# Designing a minibinder for a bacterial DUF1844 domain-containing protein

Target sequence: MVSNDKLRLLFESLGAQIMEHAHNPRGSVAMLMTETLRFRDKLKDETGVILTVEDTRKALDALECHLTGQPQPGDLSDEQRALARIYIDRLTLFS

Starting binder sequence: SEEEEEEEELLIVIVNFLKSLAERNPKFRRLFIRDVKFLVIIVKKDKKFSKRFLRRLLRIVKEFKEKAKGDNEEDEKLLEKLIKLLKKLIQ

Co-folded model of the target and the binder:
């Protein structure tokens, strides 16, 4: 069963529709989920490293710090920092 | 179905993040409510989401509605409709 692909396809389609509301590109569930899954797949394919749910939580914490003007967390792994950068870049491009 | 459970956990983490952001920043309120509405539509159509996920999503929406009480009547009505729909899907 290919439930992973189904969720990704559904969120990519809905992500495009949600992002059509140009006034609020930040924090879209579909965009964040899509980018998380893309990063997960790329990380595994290129390095063999498995992205965990905790890695995602930490990257989201860093995104929140960015959005609220708080200092970035100092204890991020390389993978967590890379994912946080993706989140920040995607939100900035759509703002 | 370990992969499915992990993806549901990731989705819950993201929804909780957006809820927390909307609770602290009113400008993200409408984004959160819109995202939850679309997510409920997906969940209703797909029927492959676990009851555990549906209960966690229900809890998130109920908590947000309670915290946002009194802010906007139309938003409260939509949130209540989404809560009723989620409860039906769990039964």
């Amino acid at each position: 069963m290919v439930s992973n692909d189904k969720l990704r396809l559904l969120f990519e389609s809905l992500g495009a529709q949600i992002m059509e509301h140009a006034h609020n590109p930040r924090g879209s569930v579909a965009m964040l989920m899509t980018e998380t899954l893309r990063f997960r797949d790329k990380l595994k394919d290129e390095t063999g490293v498995i992205l965990t749910v905790e890695d995602t939580r930490k990257a989201l914490d860093a995104l929140e710090c960015h959005l609220t003007g708080q200092p970035q967390p100092g204890d991020l792994s390389d993978e967590q920092r890379a994912l946080a950068r993706i989140y920040i870049d995607r939100l900035t491009l759509f703002s | 179905s370990e992969e499915e459970e992990e993806e549901e956990e990731l989705l819950i983490v993201i929804v909780n993040f957006l809820k927390s952001l909307a609770e602290r920043n009113p400008k993200f309120r409408r984004l959160f409510i819109r995202d939850v509405k679309f997510l409920v539509i997906i969940v209703k159509k797909d029927k492959k989401f676990s009851k555990r996920f549906l209960r966690r999503l229900l809890r998130i929406v109920k908590e947000f509605k309670e915290k946002a009480k009194g802010d906007n009547e139309e938003d409260e009505k939509l949130l209540e409709k989404l809560i009723k729909l989620l409860k039906k899907l769990i039964q």

All structures and outcomes described here are computed predictions, and none has been measured.

## Round 1

Q: In the binder's first helix, Leu11 packs against target Phe11 and Met33, and Val15 grazes target Val29. Binder loop residue Asn25 brushes target Thr68. What do p.Leu11Phe, p.Val15Arg and p.Asn25Asp do together?

A: The variant is expected to be a much weaker binder than the starting design, which remains the reference. It cannot be placed confidently on the target, and no single change can be blamed.

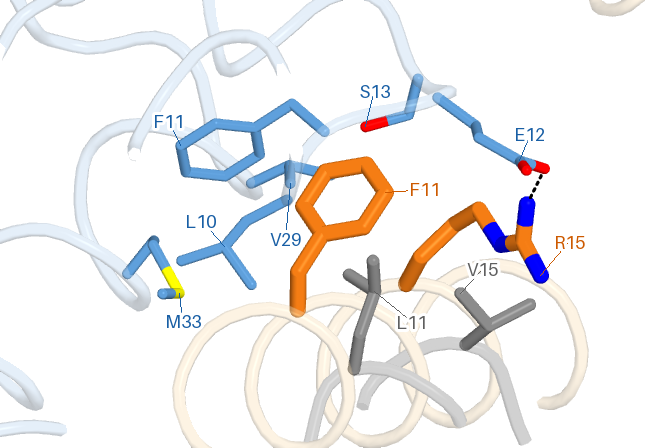
Binder p.Leu11Phe and p.Val15Arg with target Phe11, Val29 and Met33; old side chains are gray, new ones orange and target residues blue. Each close-up shows one of several predicted models, with close polar atoms joined by dashes; the text follows the consensus of the predictions, so the two can differ.

## Round 2

Q: Phe28, in the binder's second helix, rests against target Arg26. What follows from adding a hydroxyl with p.Phe28Tyr?

A: The change is computed to be favorable and enters the reference. Tyr28 leaves Arg26 and only skims target Leu67, while binder Leu18 loses target Gly27. These contacts do not explain the gain.

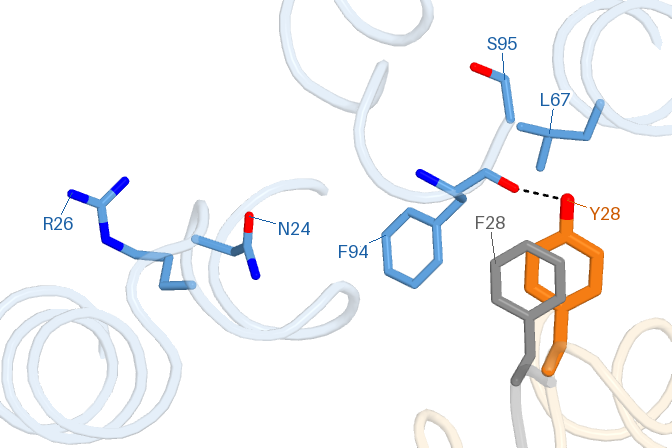
Binder p.Phe28Tyr with target Arg26 and Leu67.

## Round 3

Q: Binder Leu11 lies against target Phe11 and Met33. How does its isomer fare in p.Leu11Ile?

A: A much weaker binder is expected, so leucine stays. Ile11 reaches the same two partners. Its branch next to the backbone may suit the helix or the local packing less well, although the contacts alone show no cause.

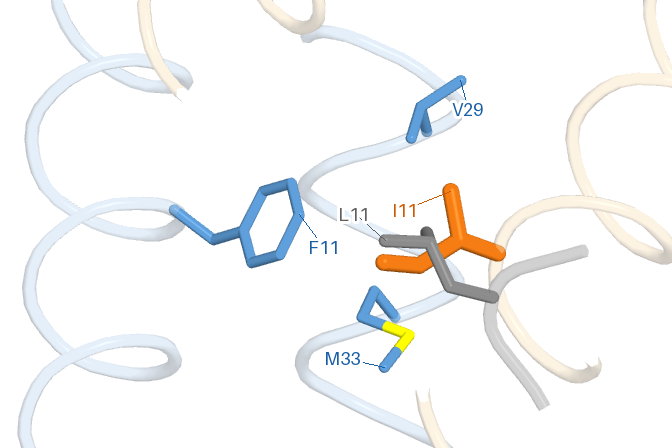
Binder p.Leu11Ile with target Phe11, Val29 and Met33.

## Round 4

Q: Ile42, in the binder's second helix, meets target Leu10, Phe11 and Leu14. What is the effect of removing one carbon with p.Ile42Val?

A: The change is computed to be about neutral and is not kept. Val42 loses Phe11 but holds both leucines, and binder Glu7 picks up target Leu7. A smaller hydrophobic residue apparently covers enough of this patch.

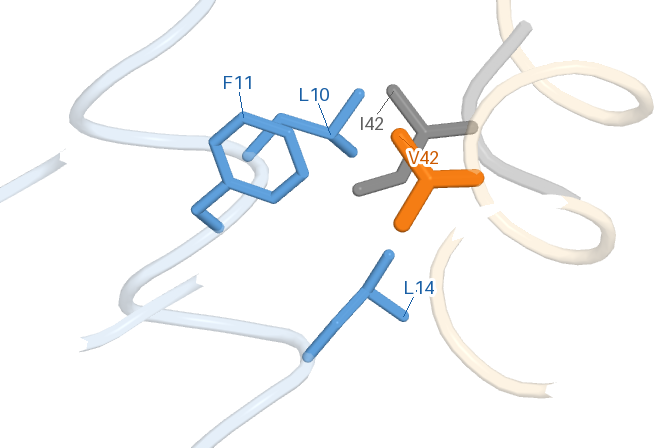
Binder p.Ile42Val with target Leu10, Phe11 and Leu14.

## Round 5

Q: Ile14, in the binder's first helix, packs against target Leu32 and Met33. What does the larger side chain of p.Ile14Trp do?

A: It is computed to be strongly unfavorable, and Ile14 remains. Trp14 touches target Val29 and Met33, and the binder shifts. Despite new contacts elsewhere, binder Leu10, Leu11 and Phe17 lose target Thr36, Met33 and Leu32, respectively. The indole ring is probably too bulky to leave its neighbors in place.

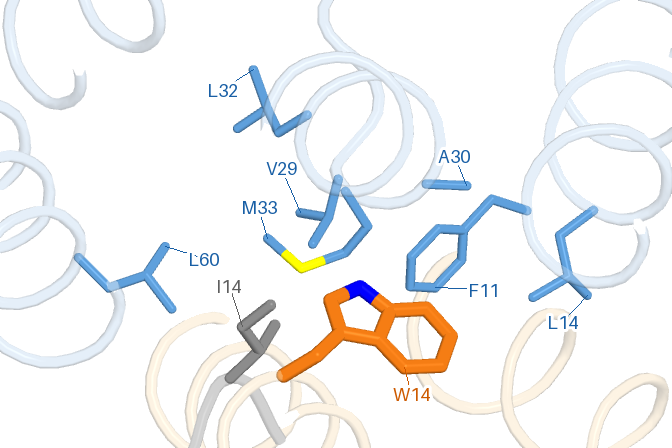
Binder p.Ile14Trp with target Val29, Leu32 and Met33.

## Round 6

Q: Phe17, in the binder's first helix, contacts target Leu32, Leu60, Leu63 and Glu64. What happens when p.Phe17Lys swaps the ring for a charge?

A: Predicted binding is about the same, and the reference keeps phenylalanine. Lys17 packs against Leu60 and Glu64 and forms salt bridges with target Asp61 and Glu64. Where hydrophobic and acidic surfaces meet, charge pairing seems to offset lost packing.

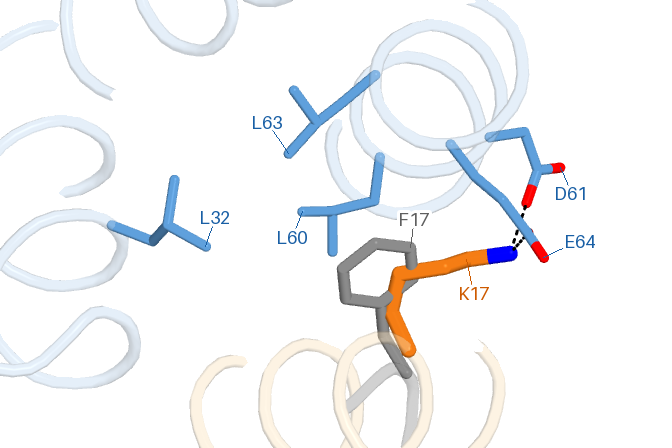
Binder p.Phe17Lys with target Leu60, Asp61 and Glu64.

## Round 7

Q: Asp35, in the binder's second helix, sits against target Ser28 and Val29 and hydrogen-bonds to their backbone. How does p.Asp35Ile fare?

A: This variant is expected to be a far weaker binder and is dropped. No reliable bound arrangement emerges. Isoleucine's side chain cannot accept hydrogen bonds, so it probably removes an anchor at the start of this target helix, where exposed backbone NH groups suit a carboxylate.

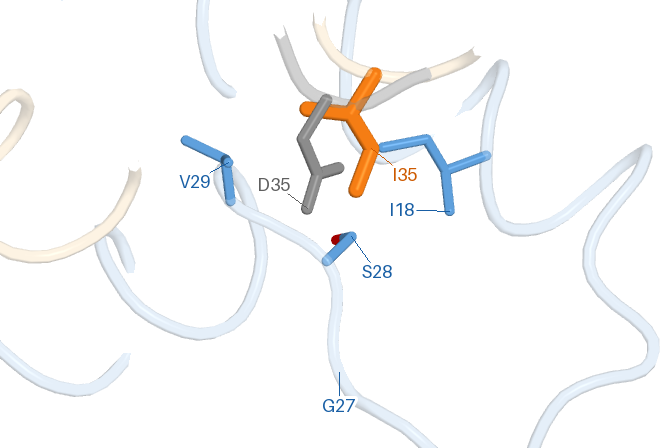
Binder p.Asp35Ile with target Gly27, Ser28 and Val29.

## Round 8

Q: Binder Tyr28 makes only glancing contact with target Leu67. What does a larger aromatic ring do in p.Tyr28Trp?

A: The computed effect is roughly neutral, so Tyr28 stays. Trp28 lies against target Arg26 and Gly27, and binder Val15 gains target Val29. As with phenylalanine, touching Arg26 brings no evident advantage over tyrosine.

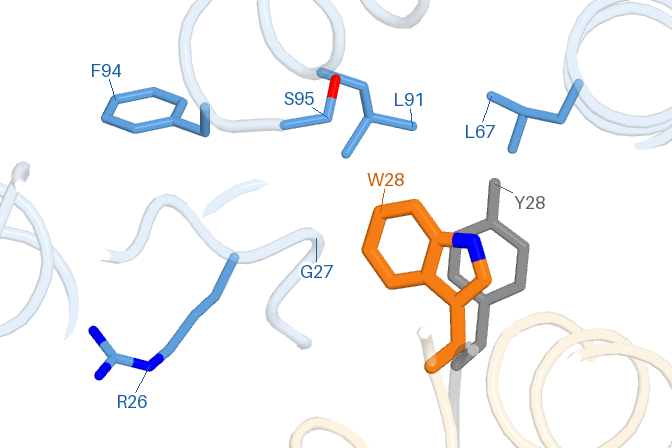
Binder p.Tyr28Trp with target Arg26, Gly27 and Leu67.

## Round 9

Q: Arg24, at the end of the binder's first helix, forms a salt bridge with target Glu64. What comes of p.Arg24Lys?

A: Expected binding is essentially unchanged, as is the reference. Lys24 makes the same salt bridge, suggesting that either positive side chain serves.

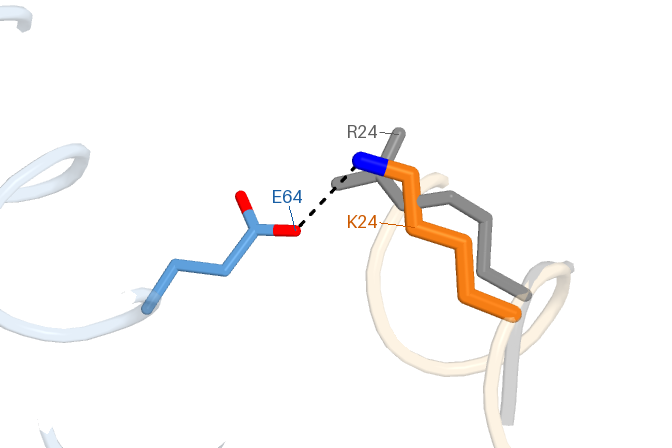
Binder p.Arg24Lys with target Glu64.

## Round 10

Q: Arg34, in the binder's second helix, just reaches target Gly27. What does reversing its charge with p.Arg34Asp do?

A: The result is expected to be a stronger binder and becomes the reference. Asp34 has no lasting target contact, but binder Tyr28 settles against target Leu67, binder Leu31 meets target Ser28, and binder Asp35 adds a hydrogen bond to Ser28. The benefit seems indirect, perhaps because these neighbors seat better without the long, positive side chain.

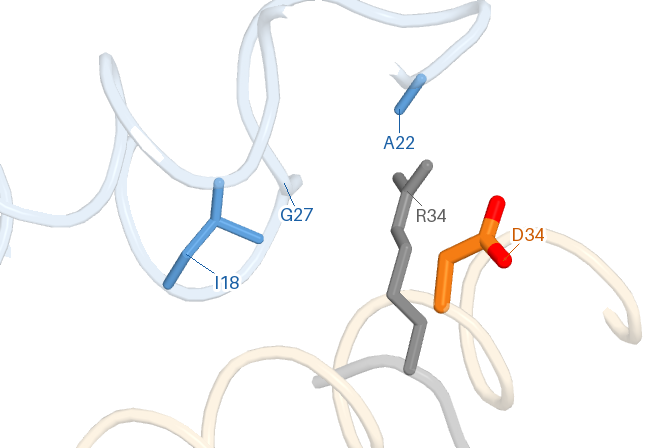
Binder p.Arg34Asp with target Ile18, Ala22 and Gly27.

## Round 11

Q: Leu39, in the binder's second helix, touches target Val29. What is the effect of p.Leu39Phe?

A: The change is computed to be unfavorable and is discarded. Phe39 finds no steady partner on the target. Binder Val15 gains Val29, but binder Phe38 loses target Phe11 and Val29, and binder Leu18 loses target Leu32. The rigid ring may disturb the surrounding packing.

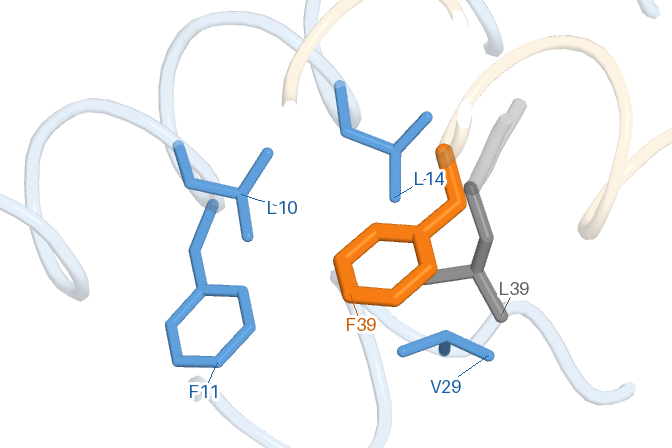
Binder p.Leu39Phe with target Phe11 and Val29.

## Round 12

Q: Binder Leu10 packs against target Met33, Val53 and Thr56, and binder Leu18 against target Ser28, Val29 and Leu32. Binder Arg24 pairs with target Glu64. What do p.Leu10Arg, p.Leu18Met and p.Arg24Lys do together, all in the first helix?

A: The combination is computed to be favorable, and all three changes join the reference. Arg10 packs against target Met33, Thr36 and Thr56, and hydrogen-bonds to Thr56 and the backbone of target Leu51 and Thr52. Met18 and Lys24 keep their predecessors' partners, while binder Glu6 gains Val53.

Arginine's long stem and polar tip plausibly suit a site that offers both packing and backbone oxygens. Still, only p.Arg24Lys has been tried alone, with little effect, so the credit cannot be divided between the other two.

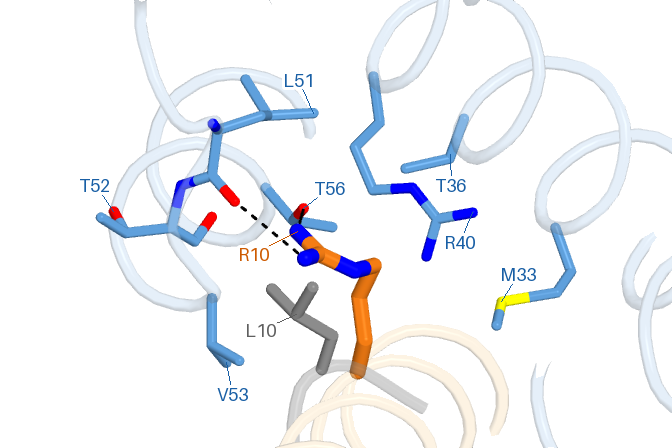
Binder p.Leu10Arg with target Met33, Thr36, Leu51, Thr52 and Thr56.

## Round 13

Q: Glu7, in the binder's first helix, forms a salt bridge with target Arg40. What does shortening it with p.Glu7Asp do?

A: The change is computed to make little difference, and Glu7 is retained. Asp7 keeps the bridge and touches target Leu7, while binder Arg10 comes close to the like-charged Arg40. Either acid appears long enough.

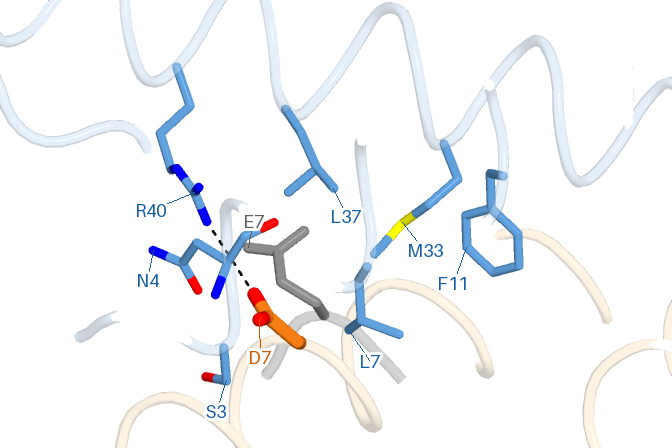
Binder p.Glu7Asp with target Leu7 and Arg40.

## Round 14

Q: Binder Arg10 hydrogen-bonds to target Leu51, Thr52 and Thr56, binder Tyr28 grazes target Leu67, and binder Asp35 hydrogen-bonds to target Ser28 and Val29. How do p.Arg10Leu, p.Tyr28Lys and p.Asp35Ser fare together?

A: A far weaker binder is expected, so the reference stands. Leu10 packs against target Met33, Thr36, Val53 and Thr56 without hydrogen bonds, Lys28 has no stable target contact, and Ser35 holds only Val29. Lost hydrogen bonding at two sites is a plausible cause, though no change is isolated.

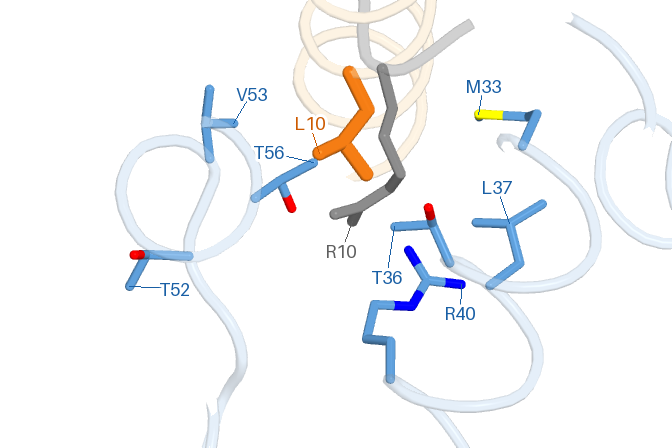
Binder p.Arg10Leu with target Met33, Thr36, Val53 and Thr56.

## Round 15

Q: Binder Arg10 and Asp35 make those same hydrogen bonds, while binder Asp34 has no steady target partner. What follows from p.Arg10Leu, p.Asp34Arg and p.Asp35Ser?

A: This set is computed to be strongly unfavorable and is not adopted. Leu10 touches only target Met33 and Thr56, and Arg34 skims target Ile18 and Ala22. Ser35 keeps the hydrogen bonds to target Ser28 and Val29, so their loss cannot be the explanation. Losing Arg10's bonds, undoing the change from round 10 and removing the charge at position 35 may each contribute.

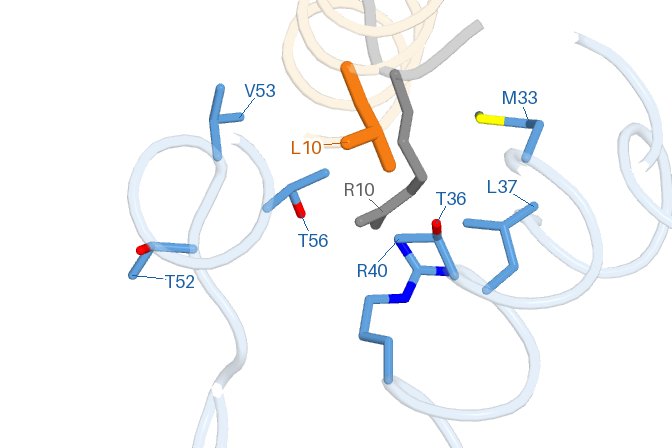
Binder p.Arg10Leu with target Met33, Thr52 and Thr56.

## Round 16

Q: Binder Leu11 still packs against target Phe11 and Met33. What does p.Leu11Phe do on its own?

A: The variant is expected to bind about as well as the reference, which keeps leucine. The new ring retains both partners and adds target Val29, so there seems to be room for it. This points toward the other two changes in round 1, although the surrounding sequence now differs.

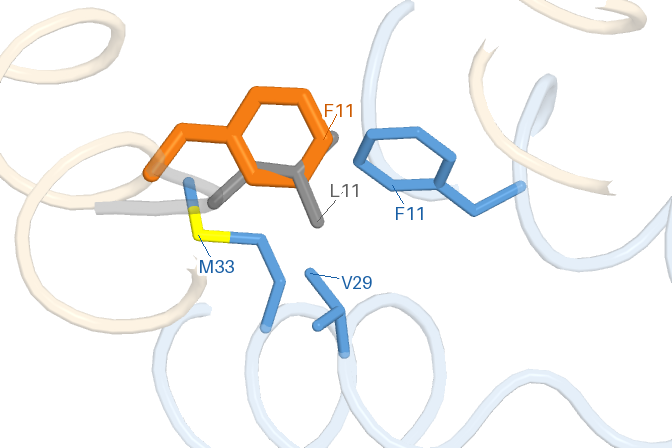
Binder p.Leu11Phe with target Phe11, Val29 and Met33.

## The final design

The best design comes from round 12 and carries p.Leu10Arg, p.Leu18Met, p.Arg24Lys, p.Phe28Tyr and p.Arg34Asp. It is expected to be a much stronger binder than the starting design, and its interface is predicted with confidence.

Final binder sequence: SEEEEEEEERLIVIVNFMKSLAEKNPKYRRLFIDDVKFLVIIVKKDKKFSKRFLRRLLRIVKEFKEKAKGDNEEDEKLLEKLIKLLKKLIQ

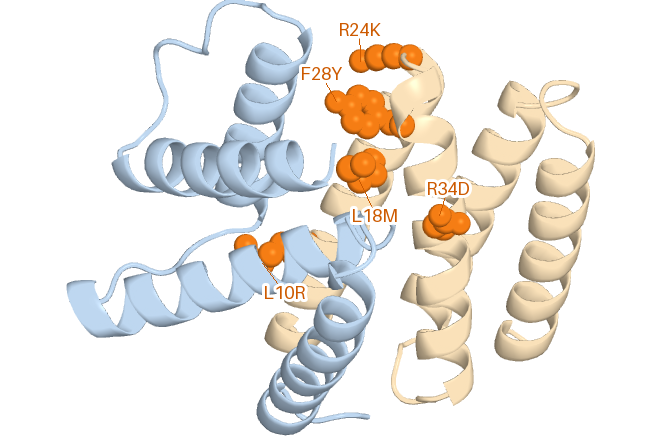
The final complex, with the target pale blue, the binder pale orange and side chains that differ from the start as orange spheres.

## What this target wants

The predictions favor a hydrophobic center against target Phe11, Val29, Leu32 and Met33, supplied by binder Leu11, Ile14, Met18 and Leu39. Shape matters here: position 11 tolerates phenylalanine, but isoleucine at 11, tryptophan at 14 and phenylalanine at 39 are modelled as changes to avoid. Position 42 accepts isoleucine or valine.

Around that center, the predictions favor polar anchors. Binder Asp35 hydrogen-bonds to target Ser28 and Val29 and should not give way to isoleucine; serine appears there only in unfavorable combinations. Binder Arg10 reaches the backbone of target Leu51 and Thr52, although its benefit is never tested alone. Aspartate is preferred to arginine at binder position 34, and tyrosine to phenylalanine at 28, where tryptophan does about as well as tyrosine.

The edges are computed to be more permissive. Either acid at binder position 7 pairs with target Arg40, lysine or arginine at 24 pairs with target Glu64, and position 17 takes phenylalanine or lysine beside target Leu60 and Glu64.